# Designing an antibody Fv against an ArsR-type helix-turn-helix protein

An arginine on a loop of the target, ringed by aspartates and tyrosines from the antibody, is the most distinctive residue of this site. The target is an HTH arsR-type domain-containing protein from unclassified Candidatus Saccharibacteria, and the sequence may cover just one domain. All structures and binding effects described here are computational predictions, not measurements.

Target sequence: MIGQQKIQTKDPAVRIYKALANPTRLSLVRKLADKPRGEDGGELCAKSLLSQPTMSHHLAKLVEAGIVIESKYITRKSYILNRKLLAINGIDVNRL

Starting Fv: VH: EVQLVESGGGLVQPGGSLRLSCVASGLTFDPYAMSWVRQAPGKGLEWVSAIGGDGKNTYYSDSVKGRFTISRDSSMNTLYLQMDSLRVEDTAVYFCARPGDYSPDPWIYIWDYFAYWGQGTLVTVSS VL: QSVVTQPPSVSAAPGQKVTISCSGGSFNDRYIYFSWYQQLPGTAPKLLIYDNNKRPSGIPDRFSGSKSGTSATLDITGLQTGDEADYYCGTTDYSLEVFVFGGGTKLTVL

Co-folded model of the target and the binder:
Amino acid sequence: MIGQQKIQTKDPAVRIYKALANPTRLSLVRKLADKPRGEDGGELCAKSLLSQPTMSHHLAKLVEAGIVIESKYITRKSYILNRKLLAINGIDVNRL
Amino acid sequence: EVQLVESGGGLVQPGGSLRLSCVASGLTFDPYAMSWVRQAPGKGLEWVSAIGGDGKNTYYSDSVKGRFTISRDSSMNTLYLQMDSLRVEDTAVYFCARPGDYSPDPWIYIWDYFAYWGQGTLVTVSS
Amino acid sequence: QSVVTQPPSVSAAPGQKVTISCSGGSFNDRYIYFSWYQQLPGTAPKLLIYDNNKRPSGIPDRFSGSKSGTSATLDITGLQTGDEADYYCGTTDYSLEVFVFGGGTKLTVL
């Protein structure tokens, strides 16, 4: 974090690389790379050592960067990689 | 009893527009992803477009990208395809399709197979 | 552009077995899912196989699918004259976010 103020960039590539430069978020992206049909948020949390608030924080960062797409139906959230966005920014999720 | 019924096909000149509709009855519409698939006369199947169950994620083949817009209206159980800048090569029967509920994976994102099909609606683009 | 290739035609006598091939080229095979469709003349396609080898309810077990790497096969045993149709495979390229059908295979039962 830079100083006392977050700097939010509009450049998609910078957002993507900043979000991926974290061990937890990179691990989440790798897990979602093996889920081409996405994954339920409850399943992601159940398969992790992370607390639910920590998982939600990291998923929110990935969604903000455009790396992950969040969808909600009734009360359940599901997550899938934005594979096209990653590909046009030179990121092959199958090689992460 | 389960039906997907397409409508809105017809004869149109090149450069024209049409809007196709597909109404689901006896079949759960939300939150399933939905697709359009077309077949030119005497030719094979060509996938055209899909939309995620939440209506926000849309996908297009390169042949229609920028000209066609897929959308859905959950209150009407209806899938739409807005087709603009039509070309002769867009002439085809257009089918509406939905995946099955066979997978435990999130339904919103499943558009990689087609269990339910409508009967199709014919679009003819000709001068 | 992703390409899925099928032979244009196959034939066999009633009661025999045929195998229809489907090749996805350079698709990543860790999470490739093939589906197979039968299209009788003048009708909408009908799902025969999903997720490489699974049959929806109502499809007889003489239809079976399998996958090896980026290639898939549909086996039809005990051929009947009513099996004469066009057969399509298809799969999604998840990186390009498109679905691609094969060109189709015409099955003739002689």

Numbering runs sequentially along each chain rather than following an antibody scheme.

The arginine is target R37. In the starting model it forms salt bridges with heavy-chain D105, heavy-chain D112 and light-chain D51, and touches light-chain Y33 and heavy-chain Y109 and I110. Heavy-chain CDR-H3 also reaches the target strands that carry S71, Y73 and S78. Each round alters the current lead, the best design so far, and is judged against it.

## Round 1: light-chain Y33V

Light-chain Y33V is predicted to weaken binding sharply. The CDR-L1 tyrosine rests against target R37, and with valine in its place the model finds no reliable binding arrangement. An aromatic ring offers a broad face to an arginine, which a short, branched side chain probably cannot replace. The starting design remains the lead.

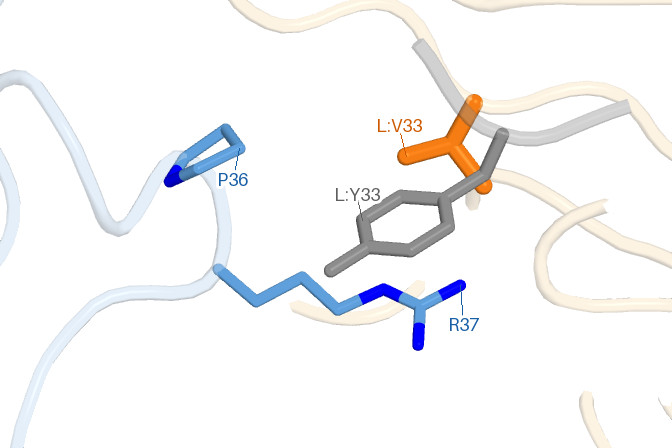
Light-chain Y33V near target P36 and R37, with the old side chain in gray, the new one in orange and target residues in blue. Dashes in these pictures mark polar contacts in a single prediction; a bond that most other predictions lack is treated as absent in the text.

## Round 2: heavy-chain I108F

Heavy-chain I108F ranks better and becomes the current lead. At this CDR-H3 position, isoleucine touches only target S71, whereas phenylalanine spreads across S71, K72, Y73 and S78. CDR-H2 gains contacts too: heavy-chain D54 now nestles against target S71, and heavy-chain K56 meets target I69 and hydrogen-bonds to the E70 backbone. The flat ring seems to cover the strand surface more fully.

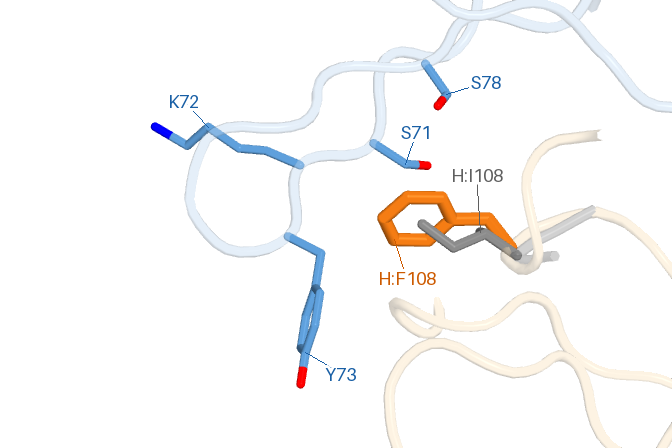
Heavy-chain I108F with target S71, K72, Y73 and S78.

## Round 3: heavy-chain S103G + P104A + Y109G + I110P

With heavy-chain S103G + P104A + Y109G + I110P, the modelled interface deteriorates badly. In the lead, heavy-chain Y109 lies against target R37, G38, S71 and S78 through I80, and hydrogen-bonds to the strands. Its neighbor I110 touches target R37, while S103 and P104 only graze the target.

None of the replacements keeps a stable contact, and the binder shifts. Heavy-chain W107 picks up target Y73, R76 and S78, but heavy-chain K56 loses its hold. Removing the tyrosine is a likely cause, though the glycines and relocated proline could also reshape CDR-H3.

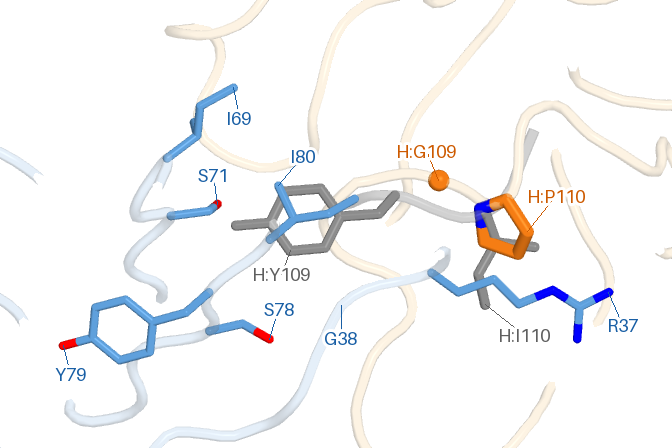
Heavy-chain Y109G and I110P with target R37, S71, S78, Y79 and I80.

## Round 4: heavy-chain D105E + F108Y + I110V + D112S

The combination of heavy-chain D105E + F108Y + I110V + D112S ranks far worse. Both CDR-H3 salt bridges to target R37 vanish: E105 keeps its charge but only skims the target loop, and S112 makes no lasting contact. V110 also lets go of the arginine.

Heavy-chain Y108 hydrogen-bonds to target S78 and the S71 backbone, while the CDR-H2 contacts gained in round 2 disappear. Stripping partners from target R37 plausibly outweighs the new bonds, but no change is isolated here.

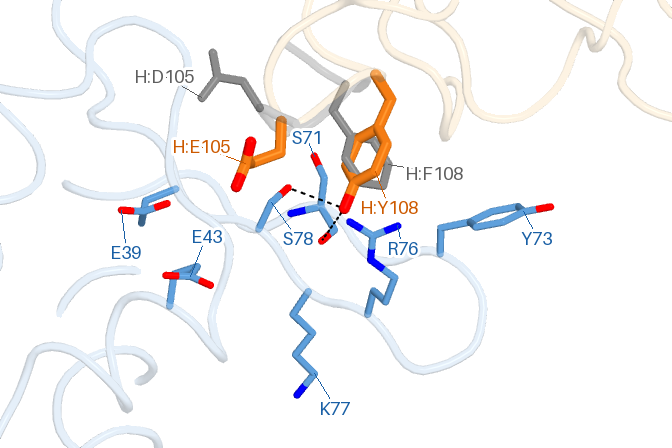
Heavy-chain F108Y and D105E with target E39, S71, Y73, R76 and S78.

## Round 5: heavy-chain T58V + F108Y + light-chain R30F + Y31E

Predicted binding weakens greatly with heavy-chain T58V + F108Y + light-chain R30F + Y31E, and no dependable complex emerges. In the lead, light-chain R30 forms a salt bridge with target D34, and light-chain Y31 touches target D34 and P36. The changes remove that positive charge and put a negative one nearby, which may repel the aspartate. Heavy-chain T58 only brushes target K84, and its share of the loss, like that of F108Y, is unknown.

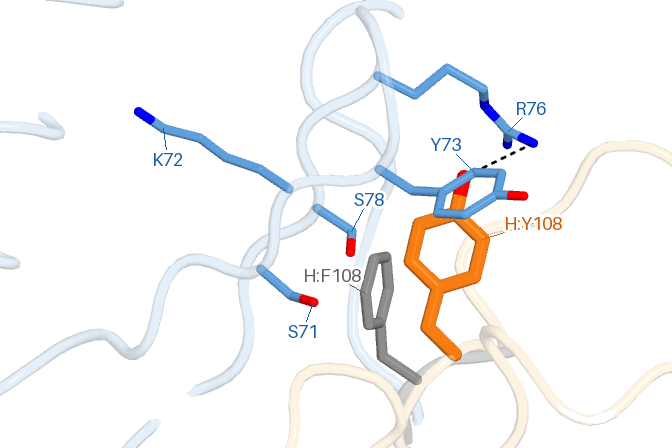
Heavy-chain F108Y with target S71, K72, Y73, R76 and S78.

## Round 6: heavy-chain S103W

Heavy-chain S103W ranks worse. The serine sits at the fringe of target R37, and tryptophan finds no steady partner there. Meanwhile heavy-chain D105 loses both its packing and its salt bridge with that arginine. The bulky ring may disturb the stretch of CDR-H3 that positions the aspartate.

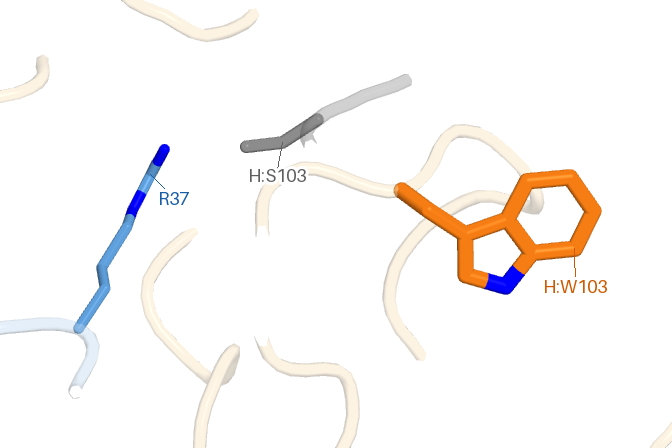
Heavy-chain S103W beside target R37.

## Round 7: heavy-chain D30Y

Heavy-chain D30Y leaves predicted binding essentially unchanged. The CDR-H1 aspartate hardly reaches target Y73, whereas tyrosine lies against it and hydrogen-bonds to the target K72 backbone. However, heavy-chain F108 loses contact with target S78, so gain and loss may cancel. The change is not kept.

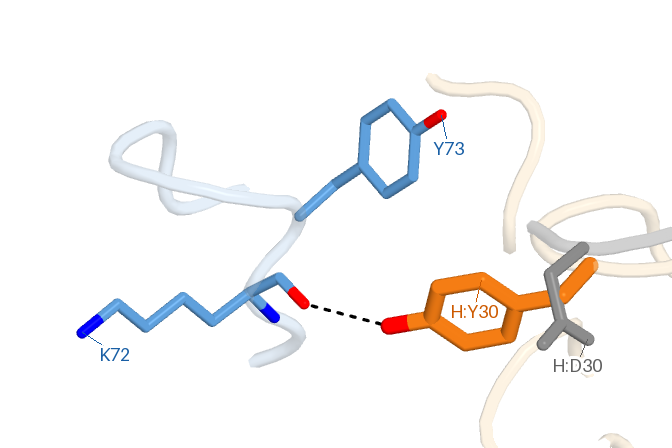
Heavy-chain D30Y with target K72 and Y73.

## Round 8: heavy-chain D105P + D112E + light-chain Y33H + Y94F

Heavy-chain D105P + D112E + light-chain Y33H + Y94F ranks much worse, with no trustworthy placement on the target. Heavy-chain D105 and D112 and light-chain Y33 all engage target R37 in the lead. Proline removes a charge, glutamate moves another outward, and histidine offers a smaller ring, so the arginine's pocket is probably disrupted. Light-chain Y94 rests on target P36, and the effect of removing its hydroxyl cannot be separated out.

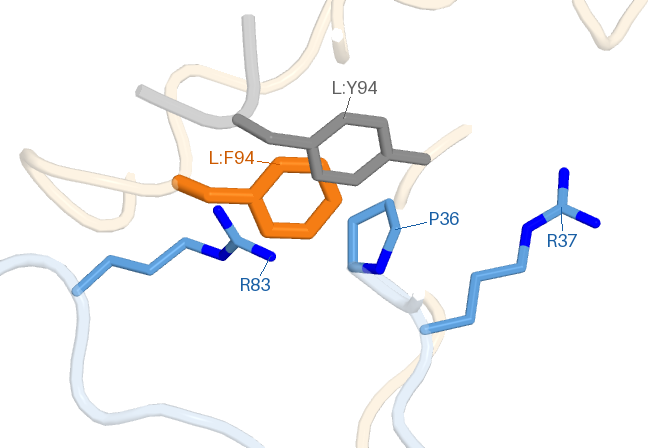
Light-chain Y94F with target P36, R37 and R83.

## Round 9: heavy-chain D54E

The modelled interface deteriorates with heavy-chain D54E. The CDR-H2 aspartate touches target S71 and hydrogen-bonds to it. Glutamate keeps the touch but bonds to the target K72 backbone instead. Since the charge is unchanged, the shorter reach of aspartate appears to suit this spot.

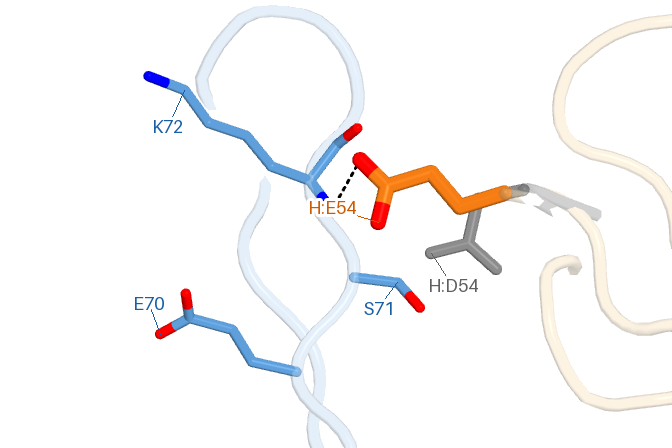
Heavy-chain D54E with target E70, S71 and K72.

## Round 10: heavy-chain D54E + D105N + P106S + light-chain Y33L

Together, heavy-chain D54E + D105N + P106S + light-chain Y33L are predicted to weaken binding severely, and the model cannot settle on a complex. D54E is already unfavorable alone. D105N neutralizes a partner of target R37, and Y33L takes an aromatic face away from it. P106S replaces a rigid residue that fits against target G38, E39 and S78. Any of these could contribute.

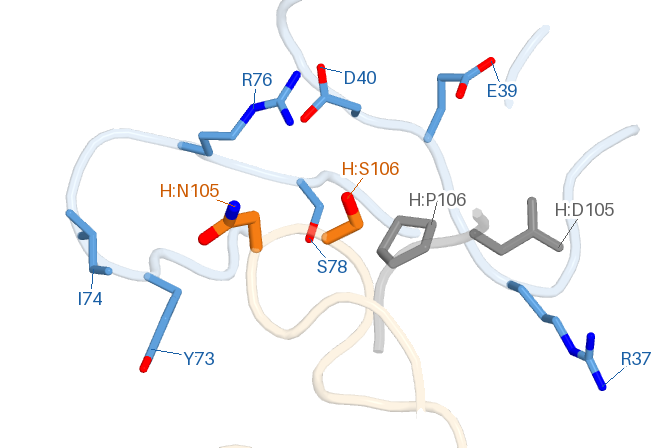
Heavy-chain P106S and D105N with target R37, E39, D40 and S78.

## Round 11: heavy-chain K56R

Heavy-chain K56R ranks worse despite conserving the charge. Lysine lies along target I69 and hydrogen-bonds to the E70 backbone, while arginine makes only glancing contact with E70. Its broader tip may fit the strand edge less well than lysine's compact amino group.

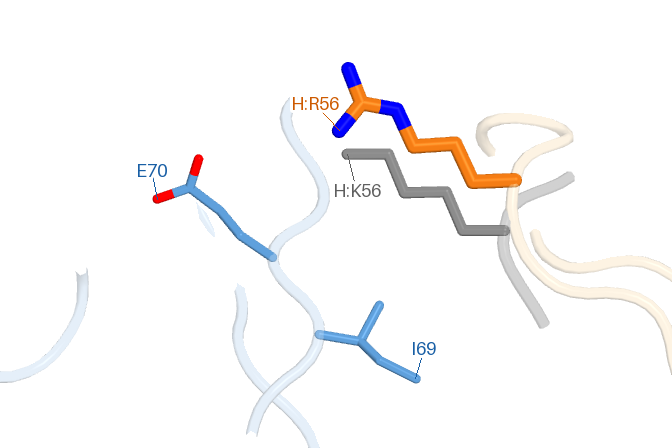
Heavy-chain K56R with target I69 and E70.

## Round 12: heavy-chain Y109V

Heavy-chain Y109V causes a large drop in predicted binding strength. Tyrosine spans the target's R37 loop and the adjacent strands, with hydrogen bonds to S71 and S78. Valine merely grazes target S71, S78 and I80. Heavy-chain D54 also loses its hydrogen bond, and heavy-chain K56 its contacts. This single change suggests that the tyrosine anchors the neighboring CDR-H2 as well as its own loop, and it supports the suspicion from round 3.

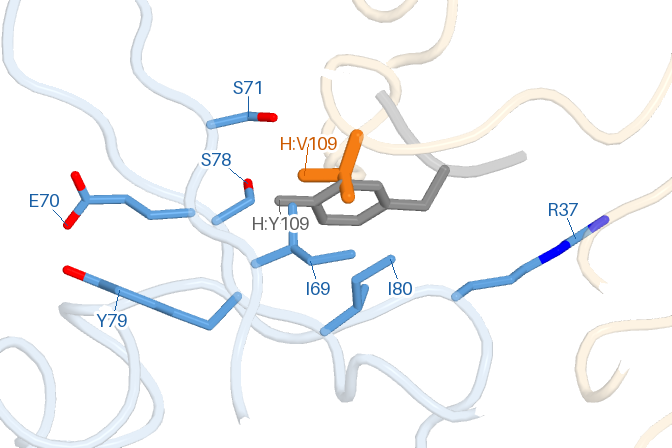
Heavy-chain Y109V with target R37, S71, S78, Y79 and I80.

## Round 13: heavy-chain F108E

With heavy-chain F108E, the design ranks worse. Glutamate hydrogen-bonds to target S71 and S78 but gives up the ring's contact with K72 and Y73. Heavy-chain D54 parts from target S71, and heavy-chain K56 from target I69. As the comparison with isoleucine also suggests, broad coverage seems to matter here, and polar bonds do not make up for it.

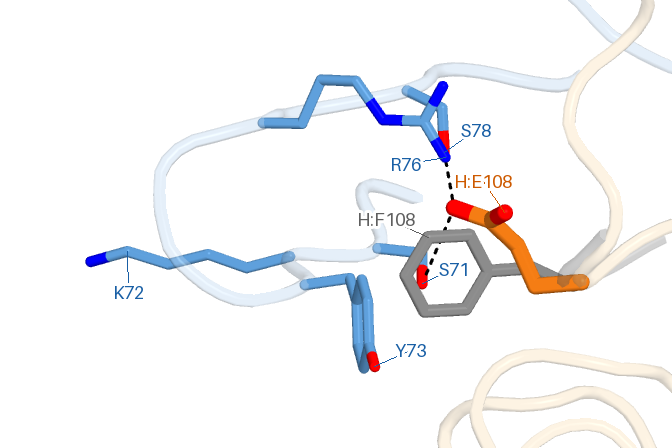
Heavy-chain F108E with target S71, K72, Y73 and S78.

## Round 14: light-chain Y33D

Light-chain Y33D ranks far worse and yields no convincing bound model. An aspartate might seem a natural partner for target R37, but that arginine already has acidic partners, and another could crowd like charges together. Valine is also strongly disfavored at this position, so the simplest shared explanation is loss of the tyrosine side chain and its broad face.

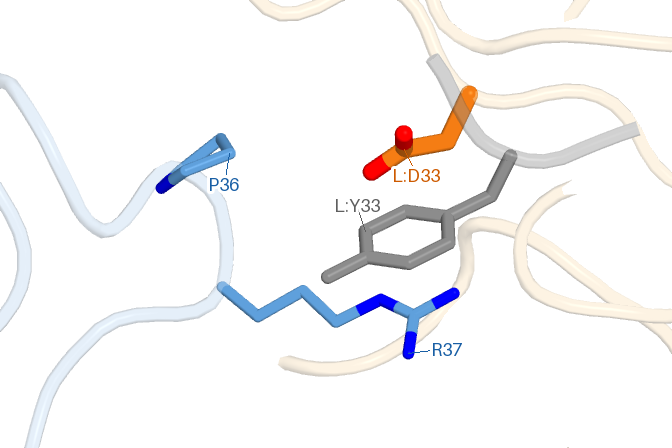
Light-chain Y33D near target P36 and R37.

## Round 15: heavy-chain D105R + F108I + D112S + light-chain Y31F

Under heavy-chain D105R + F108I + D112S + light-chain Y31F, the modelled interface deteriorates drastically, leaving no reliable orientation. D105R and D112S remove acidic partners of target R37, and the former puts a like charge beside it. F108I undoes round 2, while Y31F removes a hydroxyl near target D34 and P36. The charge changes are plausible causes, although neither is tested alone.

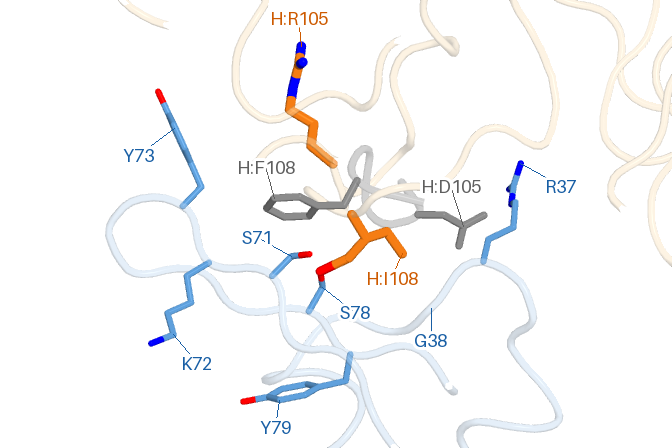
Heavy-chain F108I and D105R with target R37, G38, S71, Y73 and S78.

## Round 16: heavy-chain D30Y + P31K + light-chain Y31V + S95Y

Heavy-chain D30Y + P31K + light-chain Y31V + S95Y is predicted to strengthen binding and becomes the current lead. Heavy-chain Y30 lies against target Y73, and K31 preserves the proline's contact with that ring. Light-chain V31 keeps target P36 but releases D34. Light-chain position 95 stays marginal, brushing target D92 instead of N94.

The clearest gains occur in unchanged CDR-H3 residues. The heavy-chain P104 backbone hydrogen-bonds to target R76, and heavy-chain W107 settles against target Y73 and R76. D30Y alone is neutral in round 7, so the benefit presumably involves the other changes or their combination. The contacts do not reveal which.

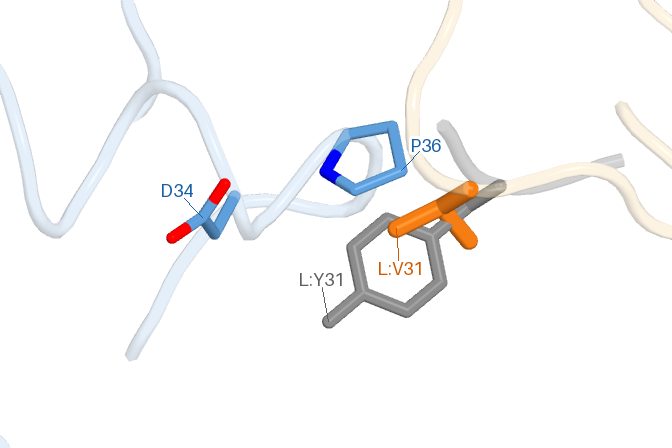
Light-chain Y31V with target D34 and P36.

## The final design

The best design overall is the lead from round 16, carrying heavy-chain D30Y + P31K + I108F and light-chain Y31V + S95Y. It ranks far better than the start, and its interface is predicted with confidence.

Final Fv: VH: EVQLVESGGGLVQPGGSLRLSCVASGLTFYKYAMSWVRQAPGKGLEWVSAIGGDGKNTYYSDSVKGRFTISRDSSMNTLYLQMDSLRVEDTAVYFCARPGDYSPDPWFYIWDYFAYWGQGTLVTVSS VL: QSVVTQPPSVSAAPGQKVTISCSGGSFNDRVIYFSWYQQLPGTAPKLLIYDNNKRPSGIPDRFSGSKSGTSATLDITGLQTGDEADYYCGTTDYYLEVFVFGGGTKLTVL

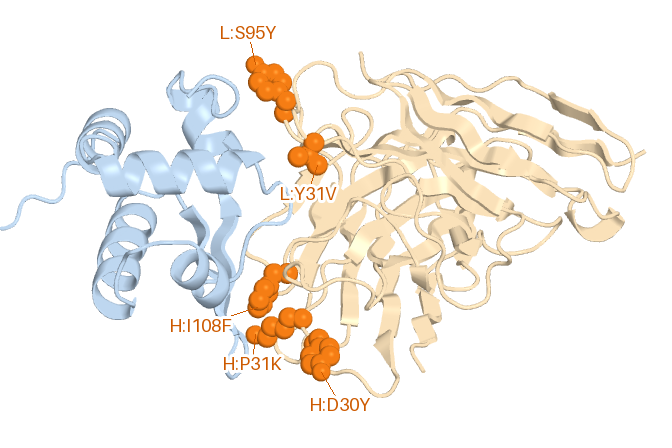
The whole final complex, with the target in pale blue, the binder in pale orange and side chains that differ from the start as orange spheres.

## What this target wants from a binder

The predictions favor an acidic and aromatic pocket around target R37. Light-chain Y33 supplies a ring that neither valine nor aspartate replaces. Heavy-chain D105 and D112 and light-chain D51 supply the charge, although the heavy-chain pair is changed only in combinations and D51 is never varied.

On the target strands, the models favor tyrosine at heavy-chain 109 for its reach and hydrogen bonds, and phenylalanine at heavy-chain 108 to cover target S71, K72, Y73 and S78. Along target I69 to S71, they prefer heavy-chain D54 and K56 to their larger, like-charged relatives.

The rim appears more tolerant. The best model surrounds target Y73 with heavy-chain Y30, K31 and W107, accepts light-chain V31 against target P36, and keeps light-chain R30 paired with target D34.

The predictions argue against shrinking light-chain Y33 or heavy-chain Y109, placing tryptophan at heavy-chain 103, dismantling the salt bridges to target R37, or trading the ring at heavy-chain 108 for an acidic side chain.